The starting design is a 118-residue nanobody directed at YhcF, a GntR-family DNA-binding transcriptional regulator from Actinomycetes.

Target: MNEDAGPIFRQVAAEIENAIVDGSLAEESQAPSSNELAAFHRINPATAAKGLNQLVADGVLTKRRGVGMFVATGAREQLLKRRRGEFADQYVRPLMTEAQKLGISAGELAAMIDDWTNQR

Starting binder: QVQLVESGGGLVQAGGSLRLSCVVSGSLWFLFSKGWYRQAPGKQRELVAAITIGGITKYVDSVKGRFTISKDNAKKTVYLQMNSLKPEDTADYFCNLTATSISRKTVWGQGTQVTVSS

Folding the sequences together gives this model.
Amino acid sequence: MNEDAGPIFRQVAAEIENAIVDGSLAEESQAPSSNELAAFHRINPATAAKGLNQLVADGVLTKRRGVGMFVATGAREQLLKRRRGEFADQYVRPLMTEAQKLGISAGELAAMIDDWTNQR
Amino acid sequence: QVQLVESGGGLVQAGGSLRLSCVVSGSLWFLFSKGWYRQAPGKQRELVAAITIGGITKYVDSVKGRFTISKDNAKKTVYLQMNSLKPEDTADYFCNLTATSISRKTVWGQGTQVTVSS
Repeated sequence: MNEDAGPIFRQVAAEIENAIVDGSLAEESQAPSSNELAAFHRINPATAAKGLNQLVADGVLTKRRGVGMFVATGAREQLLKRRRGEFADQYVRPLMTEAQKLGISAGELAAMIDDWTNQR
Repeated sequence: QVQLVESGGGLVQAGGSLRLSCVVSGSLWFLFSKGWYRQAPGKQRELVAAITIGGITKYVDSVKGRFTISKDNAKKTVYLQMNSLKPEDTADYFCNLTATSISRKTVWGQGTQVTVSS
């Protein structure tokens, strides 16, 4: 288990979100059960369930009584919008903070980004 | 619980092409990063290409521009398209699945031999 990435239930939620974002877990398809995730990762089923229930609370999954949890229609777009809204705080702010510590100007950062983009 | 079957290897002349397939059985295909590795006789197994859950691809320098990794989620299949093959590409090719965030579960296939003759 990778405990450095935060609580296990959040990691469960994140991997399901990543699968939805990349399209490998399609909208309206059935998500794995808590028991399947628990067996796969060798974790407590309650921990896996907590991760899945977080996604239900977020509107990413929907619960169909007696059947299971399904990827909500529009979940991929919702996740992309949320991640774009969080991007500045999660990536740009730490980037700019470290750049300040190292004396890297905004112009130098822009050049680094251009260089990376043109090489890909 | 999760099993892999590689296919598509064989004998091919230099400059030729092959497409390797890796069919995945099991319910949790989408939780894995997918990769192809190869091992030539007397050498260590090396990464050839990978595709992450997020869709990012990575290639070893020696195959960039010649090999393409892709996946088909409906068929639960990972592909390696190998073009402009060289004798140096001769190796056993292995499909690999890695679950990366919560557990470091790794699943290997049995391999498929690719032989490139000059």

Numbering runs sequentially along each chain, not by an antibody scheme. All structures and effects on binding are computed, not measured.

The binder sits on a largely helical surface. In CDR1, F30 lies against target I16, A19, S24, L25 and P32, while L28, L31 and F32 gather around target F40. In CDR3, I102 meets target Q11, V12 and H41, and S101 and S103 hydrogen-bond to target E15 and H41, respectively. Each round mutates the template, meaning the best binder so far.

Round 1 combines L28F, A99S and K105R, giving a binder predicted to be about as effective as the template, which stays. F28 trades target P32 for E36, S99 remains against target F40, and R105 adds a hydrogen bond to that residue's backbone.

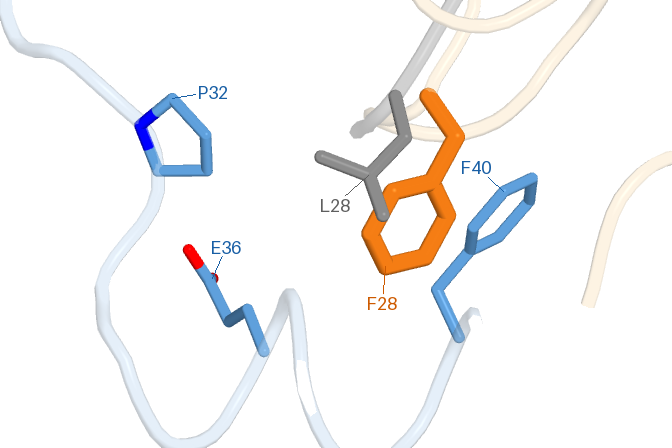
L28F with target P32, E36 and F40; old side chains are gray, new ones orange and target residues blue. The close-ups each come from a single predicted structure, whose polar contacts are dashed; the discussion ignores those that don't recur across predictions.

For round 2, F30R, S101K and I102L, the prediction is a large loss of affinity. No reliable bound structure emerges, but putting a charge into F30's mostly nonpolar site is a plausible cause.

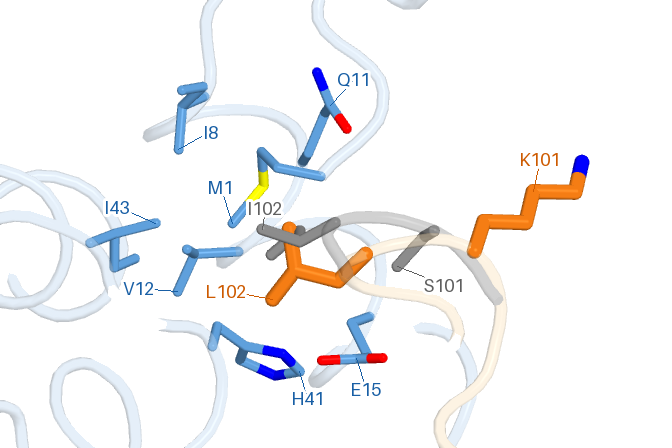
I102L and S101K with target Q11, V12, E15 and H41.

Under round 3's F30S, A99P and S101D, interaction is expected to be strongly disfavoured. The binder's placement is uncertain. Serine probably leaves F30's site underfilled, and aspartate may repel target E15.

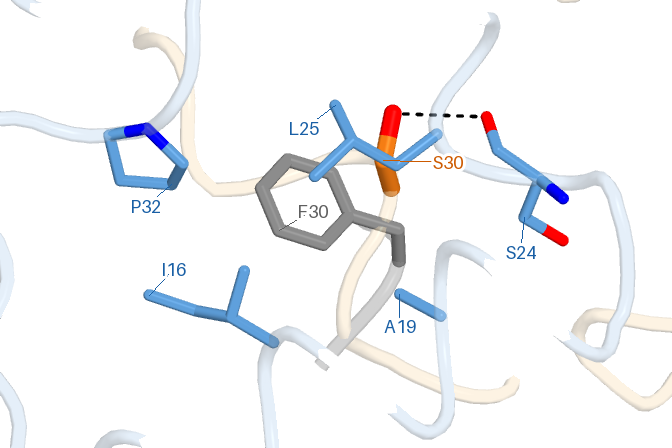
F30S with target I16, A19, S24, L25 and P32.

In round 4, I53R and T106E increase predicted affinity, and both enter the template. I53 lay against target N18; R53 instead forms a salt bridge with target D22, replacing the one from binder K71. Position 106 has no lasting contact before or after, so arginine is the likelier contributor, though it is not tested alone.

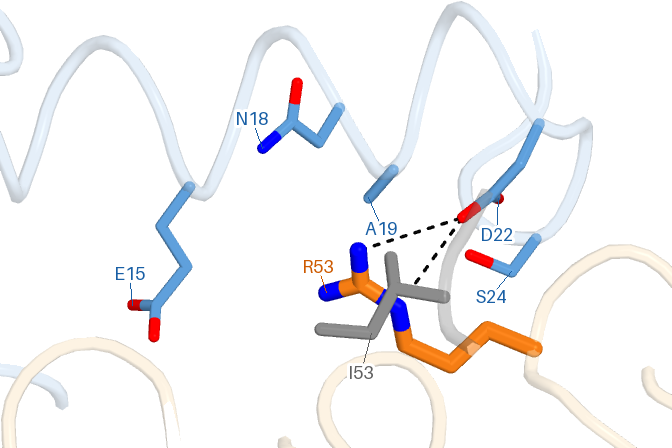
I53R with target E15, N18 and D22.

With I56T and S103Y, round 5 gives a roughly equal binder in the model, and neither is kept. Position 103 swaps its hydrogen bond to target H41 for packing against N2, while position 56 stays off the interface.

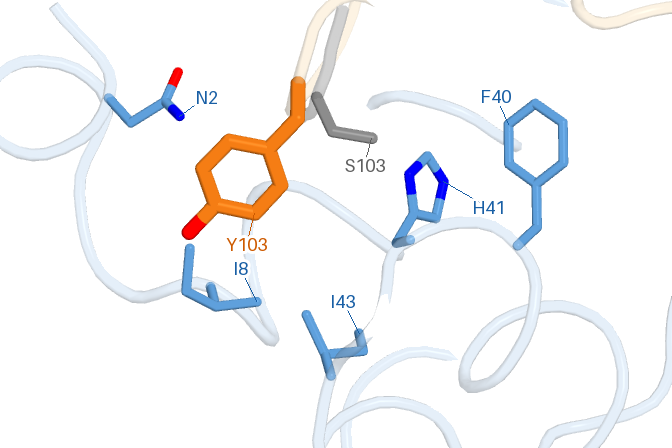
S103Y with target N2 and H41.

Round 6 tries F30W, G54Y and I102Q, and the predicted outcome is a steep loss of affinity. The new contacts cannot be trusted. Tryptophan may fit F30's site poorly, and glutamine puts a polar group where I102 met target V12.

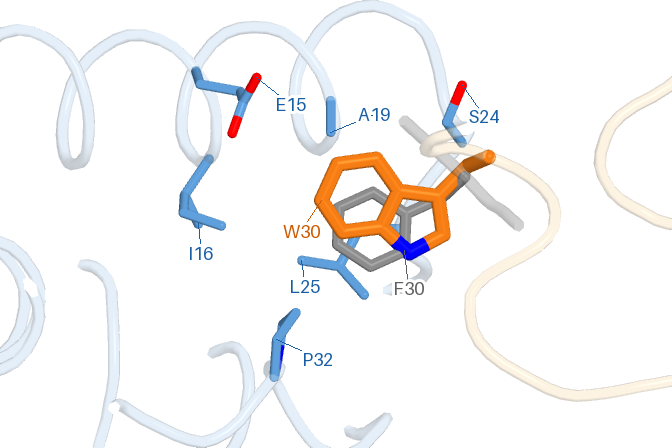
F30W with target I16, A19, L25 and P32.

Under F30L, L31I and F32L in round 7, computed binding is disfavoured, with no dependable placement. All three side chains remain hydrophobic, which suggests that the surface around target L25 and F40 also demands the appropriate shape.

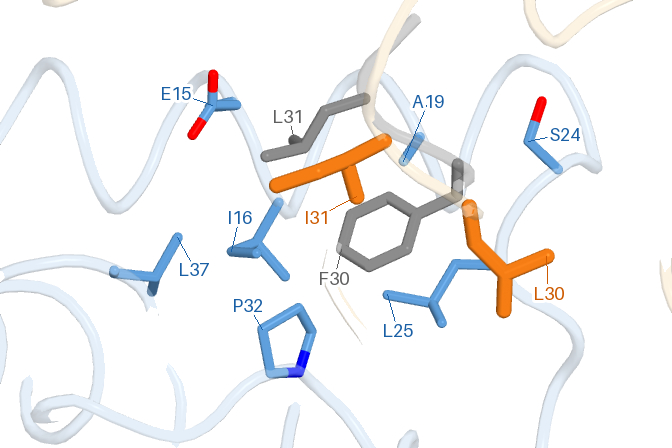
F30L and L31I with target E15, I16, L25 and P32.

Round 8's G54R, A99V and K105W decrease predicted affinity. In the template, G54 and A99 only graze target D22 and F40, while K105 hydrogen-bonds to the F40 backbone. Without a credible new structure, the cause remains open.

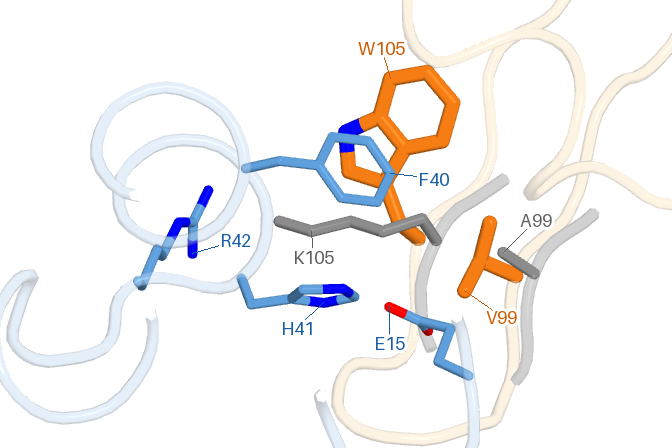
K105W and A99V with target E15, F40, H41 and R42.

Round 9, with L28G, I56T and R104N, yields a weaker predicted binder whose position is unresolved. Of the replaced residues, only L28 had steady contacts, with target P32 and F40, so removing its side chain is the likeliest cause.

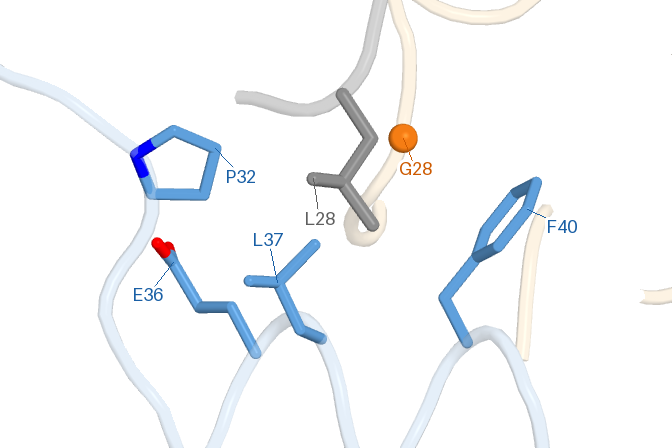
L28G with target P32, E36, L37 and F40.

For F30I, L31W and I102K in round 10, the model gives a large loss of affinity and no convincing complex. Losing F30's ring, crowding L31's place beside target F40, or bringing a charge toward target V12 could each contribute.

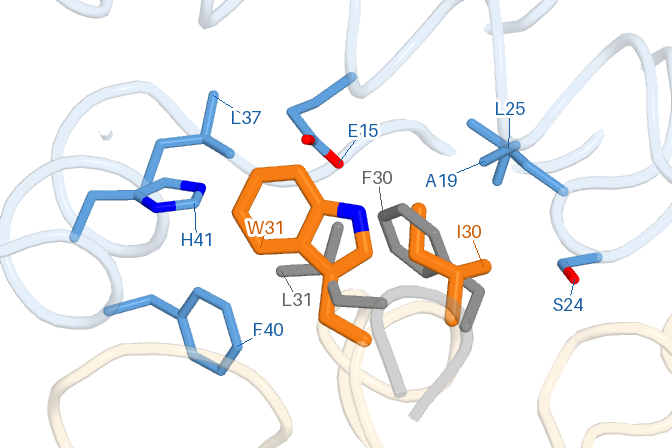
F30I and L31W with target E15, A19, L25 and F40.

Under round 11's F30Q and I102S, interaction is predicted to be heavily disfavoured. The geometry is uncertain, but polar replacements presumably weaken the hydrophobic packing of both CDR1 and CDR3.

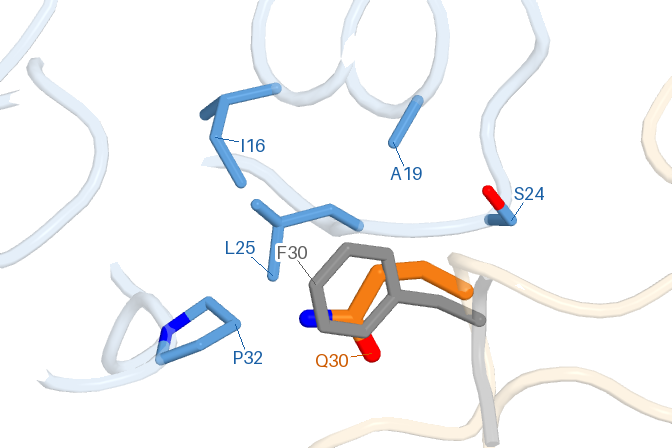
F30Q with target I16, A19, S24, L25 and P32.

In round 12, S27K, F30T and I56Y lower the computed affinity. K27 turns a hydrogen bond with target E36 into a salt bridge, and Y56 finds no stable partner. T30 keeps target S24 and L25 but loses I16, A19 and P32. The new charge pair apparently cannot make up for the ring's broad coverage.

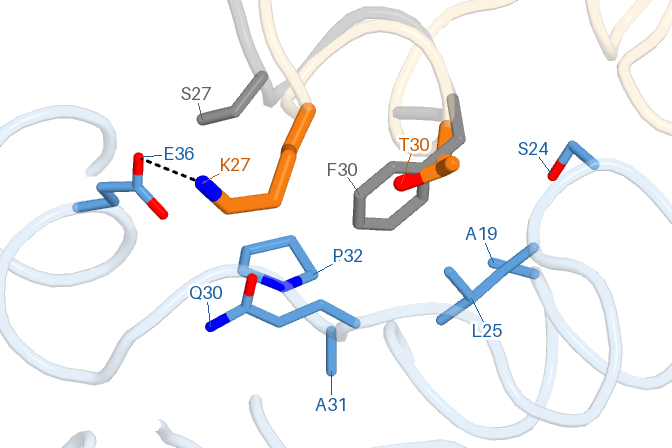
F30T and S27K with target S24, L25, P32 and E36.

Round 13's F32W and G54D make a binder modelled as about equally effective, so the template stands. W32 rests on target F40 as phenylalanine did, and D54 only brushes target N18 and D22. R53 gains a salt bridge to target E15, perhaps offset by lost contacts with target E36 and S24.

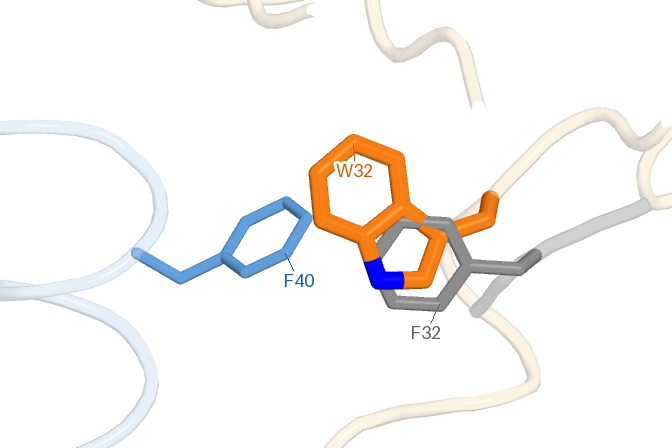
F32W with target F40.

Round 14 brings F30L, L31A and K105E, with a large predicted loss of affinity. No arrangement is reliable. Smaller side chains probably thin the CDR1 packing, and any attraction between E105 and target R42 appears insufficient to compensate.

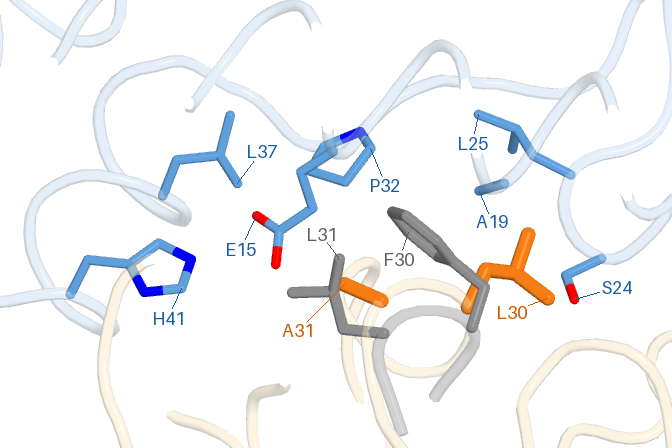
F30L and L31A with target E15, A19, L25 and P32.

Under S27A, G54R and K105W in round 15, predicted interaction is essentially unaffected, and none is kept. A27 exchanges the hydrogen bond to target E36 for contact with P32, R54 leans on target D22, and W105 shifts to target H41 and R42. Binder L28 and L31 gain packing as F30 loses some. G54R and K105W are tolerated here, hinting that A99V hurt in round 8, although S27A also differs.

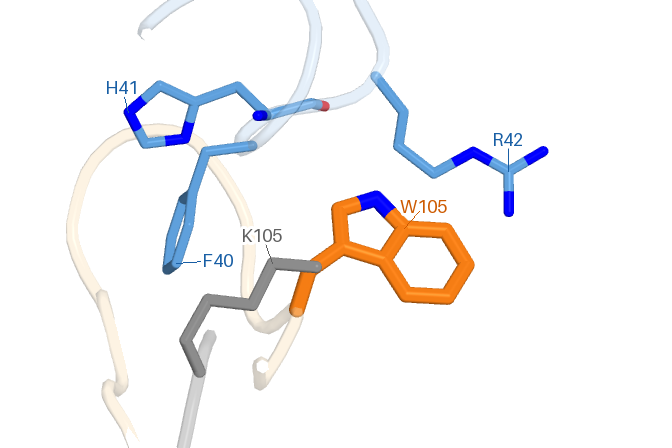
K105W with target F40, H41 and R42.

In round 16, L28F alone increases predicted affinity and joins the template. The ring keeps leucine's contacts with target P32 and F40 and extends to E36 and L37, probably filling this patch better. Binder I102 also gains packing. In round 1, with other mutations and an earlier template, F28 missed target P32 and L37, so its benefit seems to depend on context.

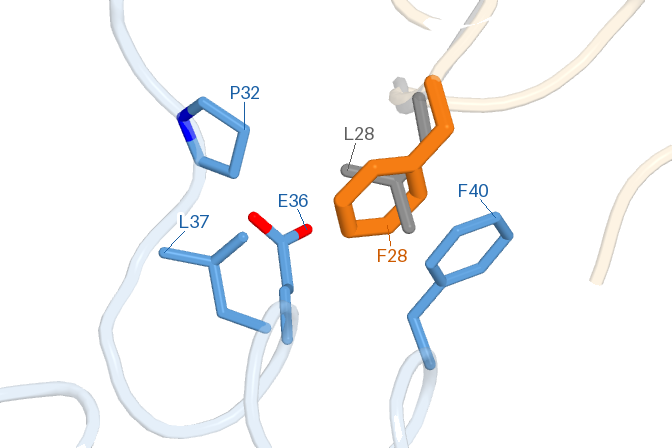
L28F with target P32, E36, L37 and F40.

Round 17 combines W29F, I56T and A99Y into a stronger predicted binder, which becomes the template. A99 had no persistent contact, whereas Y99 lies against target E15, F40 and H41 and hydrogen-bonds to E15, as binder S101 loses that bond. F29 and T56 hold no steady contacts, so tyrosine is the likely contributor. However, contacts around target S24 also rearrange, and the mutations are not separated.

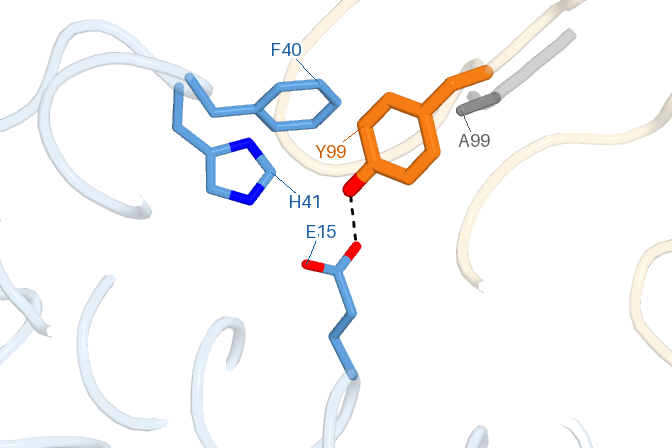
A99Y with target E15, F40 and H41.

For T100R in round 18, the prediction is no appreciable change in affinity. Neither side chain engages the target steadily, and threonine stays.

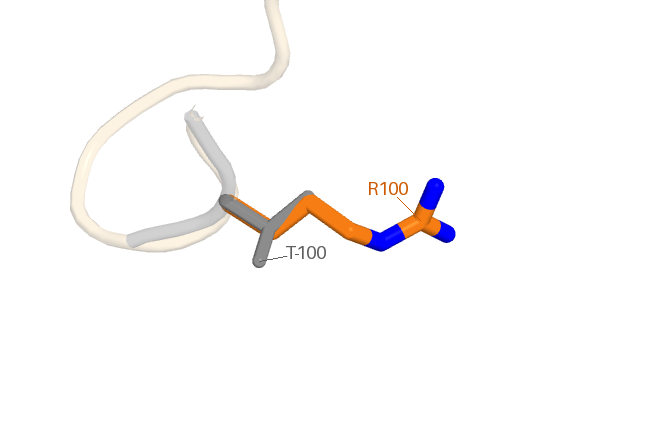
T100R, with no target residue near enough to draw.

The best design is that of round 17, carrying L28F, W29F, I53R, I56T, A99Y and T106E. It is predicted to bind far better than the start, with moderate confidence in the modelled interface.

Final binder: QVQLVESGGGLVQAGGSLRLSCVVSGSFFFLFSKGWYRQAPGKQRELVAAITRGGTTKYVDSVKGRFTISKDNAKKTVYLQMNSLKPEDTADYFCNLTYTSISRKEVWGQGTQVTVSS

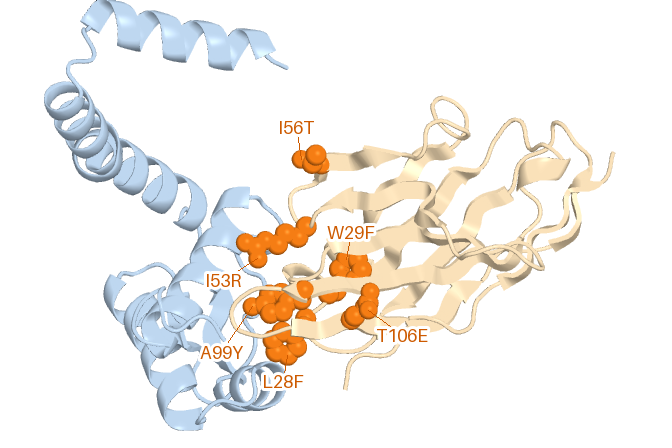
The final complex, with the target pale blue, the binder pale orange and side chains changed from the start as orange spheres.

For this target, the predictions favour a hydrophobic CDR1: phenylalanine at 30 against target I16, A19 and L25, phenylalanine at 28 across target P32, L37 and F40, and L31 and an aromatic residue at 32 beside target F40. In CDR3 they favour isoleucine at 102 near target V12 and, probably, tyrosine at 99, which offers both a ring and a hydrogen bond to target E15. Arginine at 53 appears to suit the acidic target D22.

The predictions argue against stripping the side chain from position 28 or replacing F30. Every variant lacking F30 fares worse, though each carries other mutations, and L31 and I102 never change without it, so their individual importance is less certain. Positions 56 and 100 lie off the modelled interface and show no benefit of their own.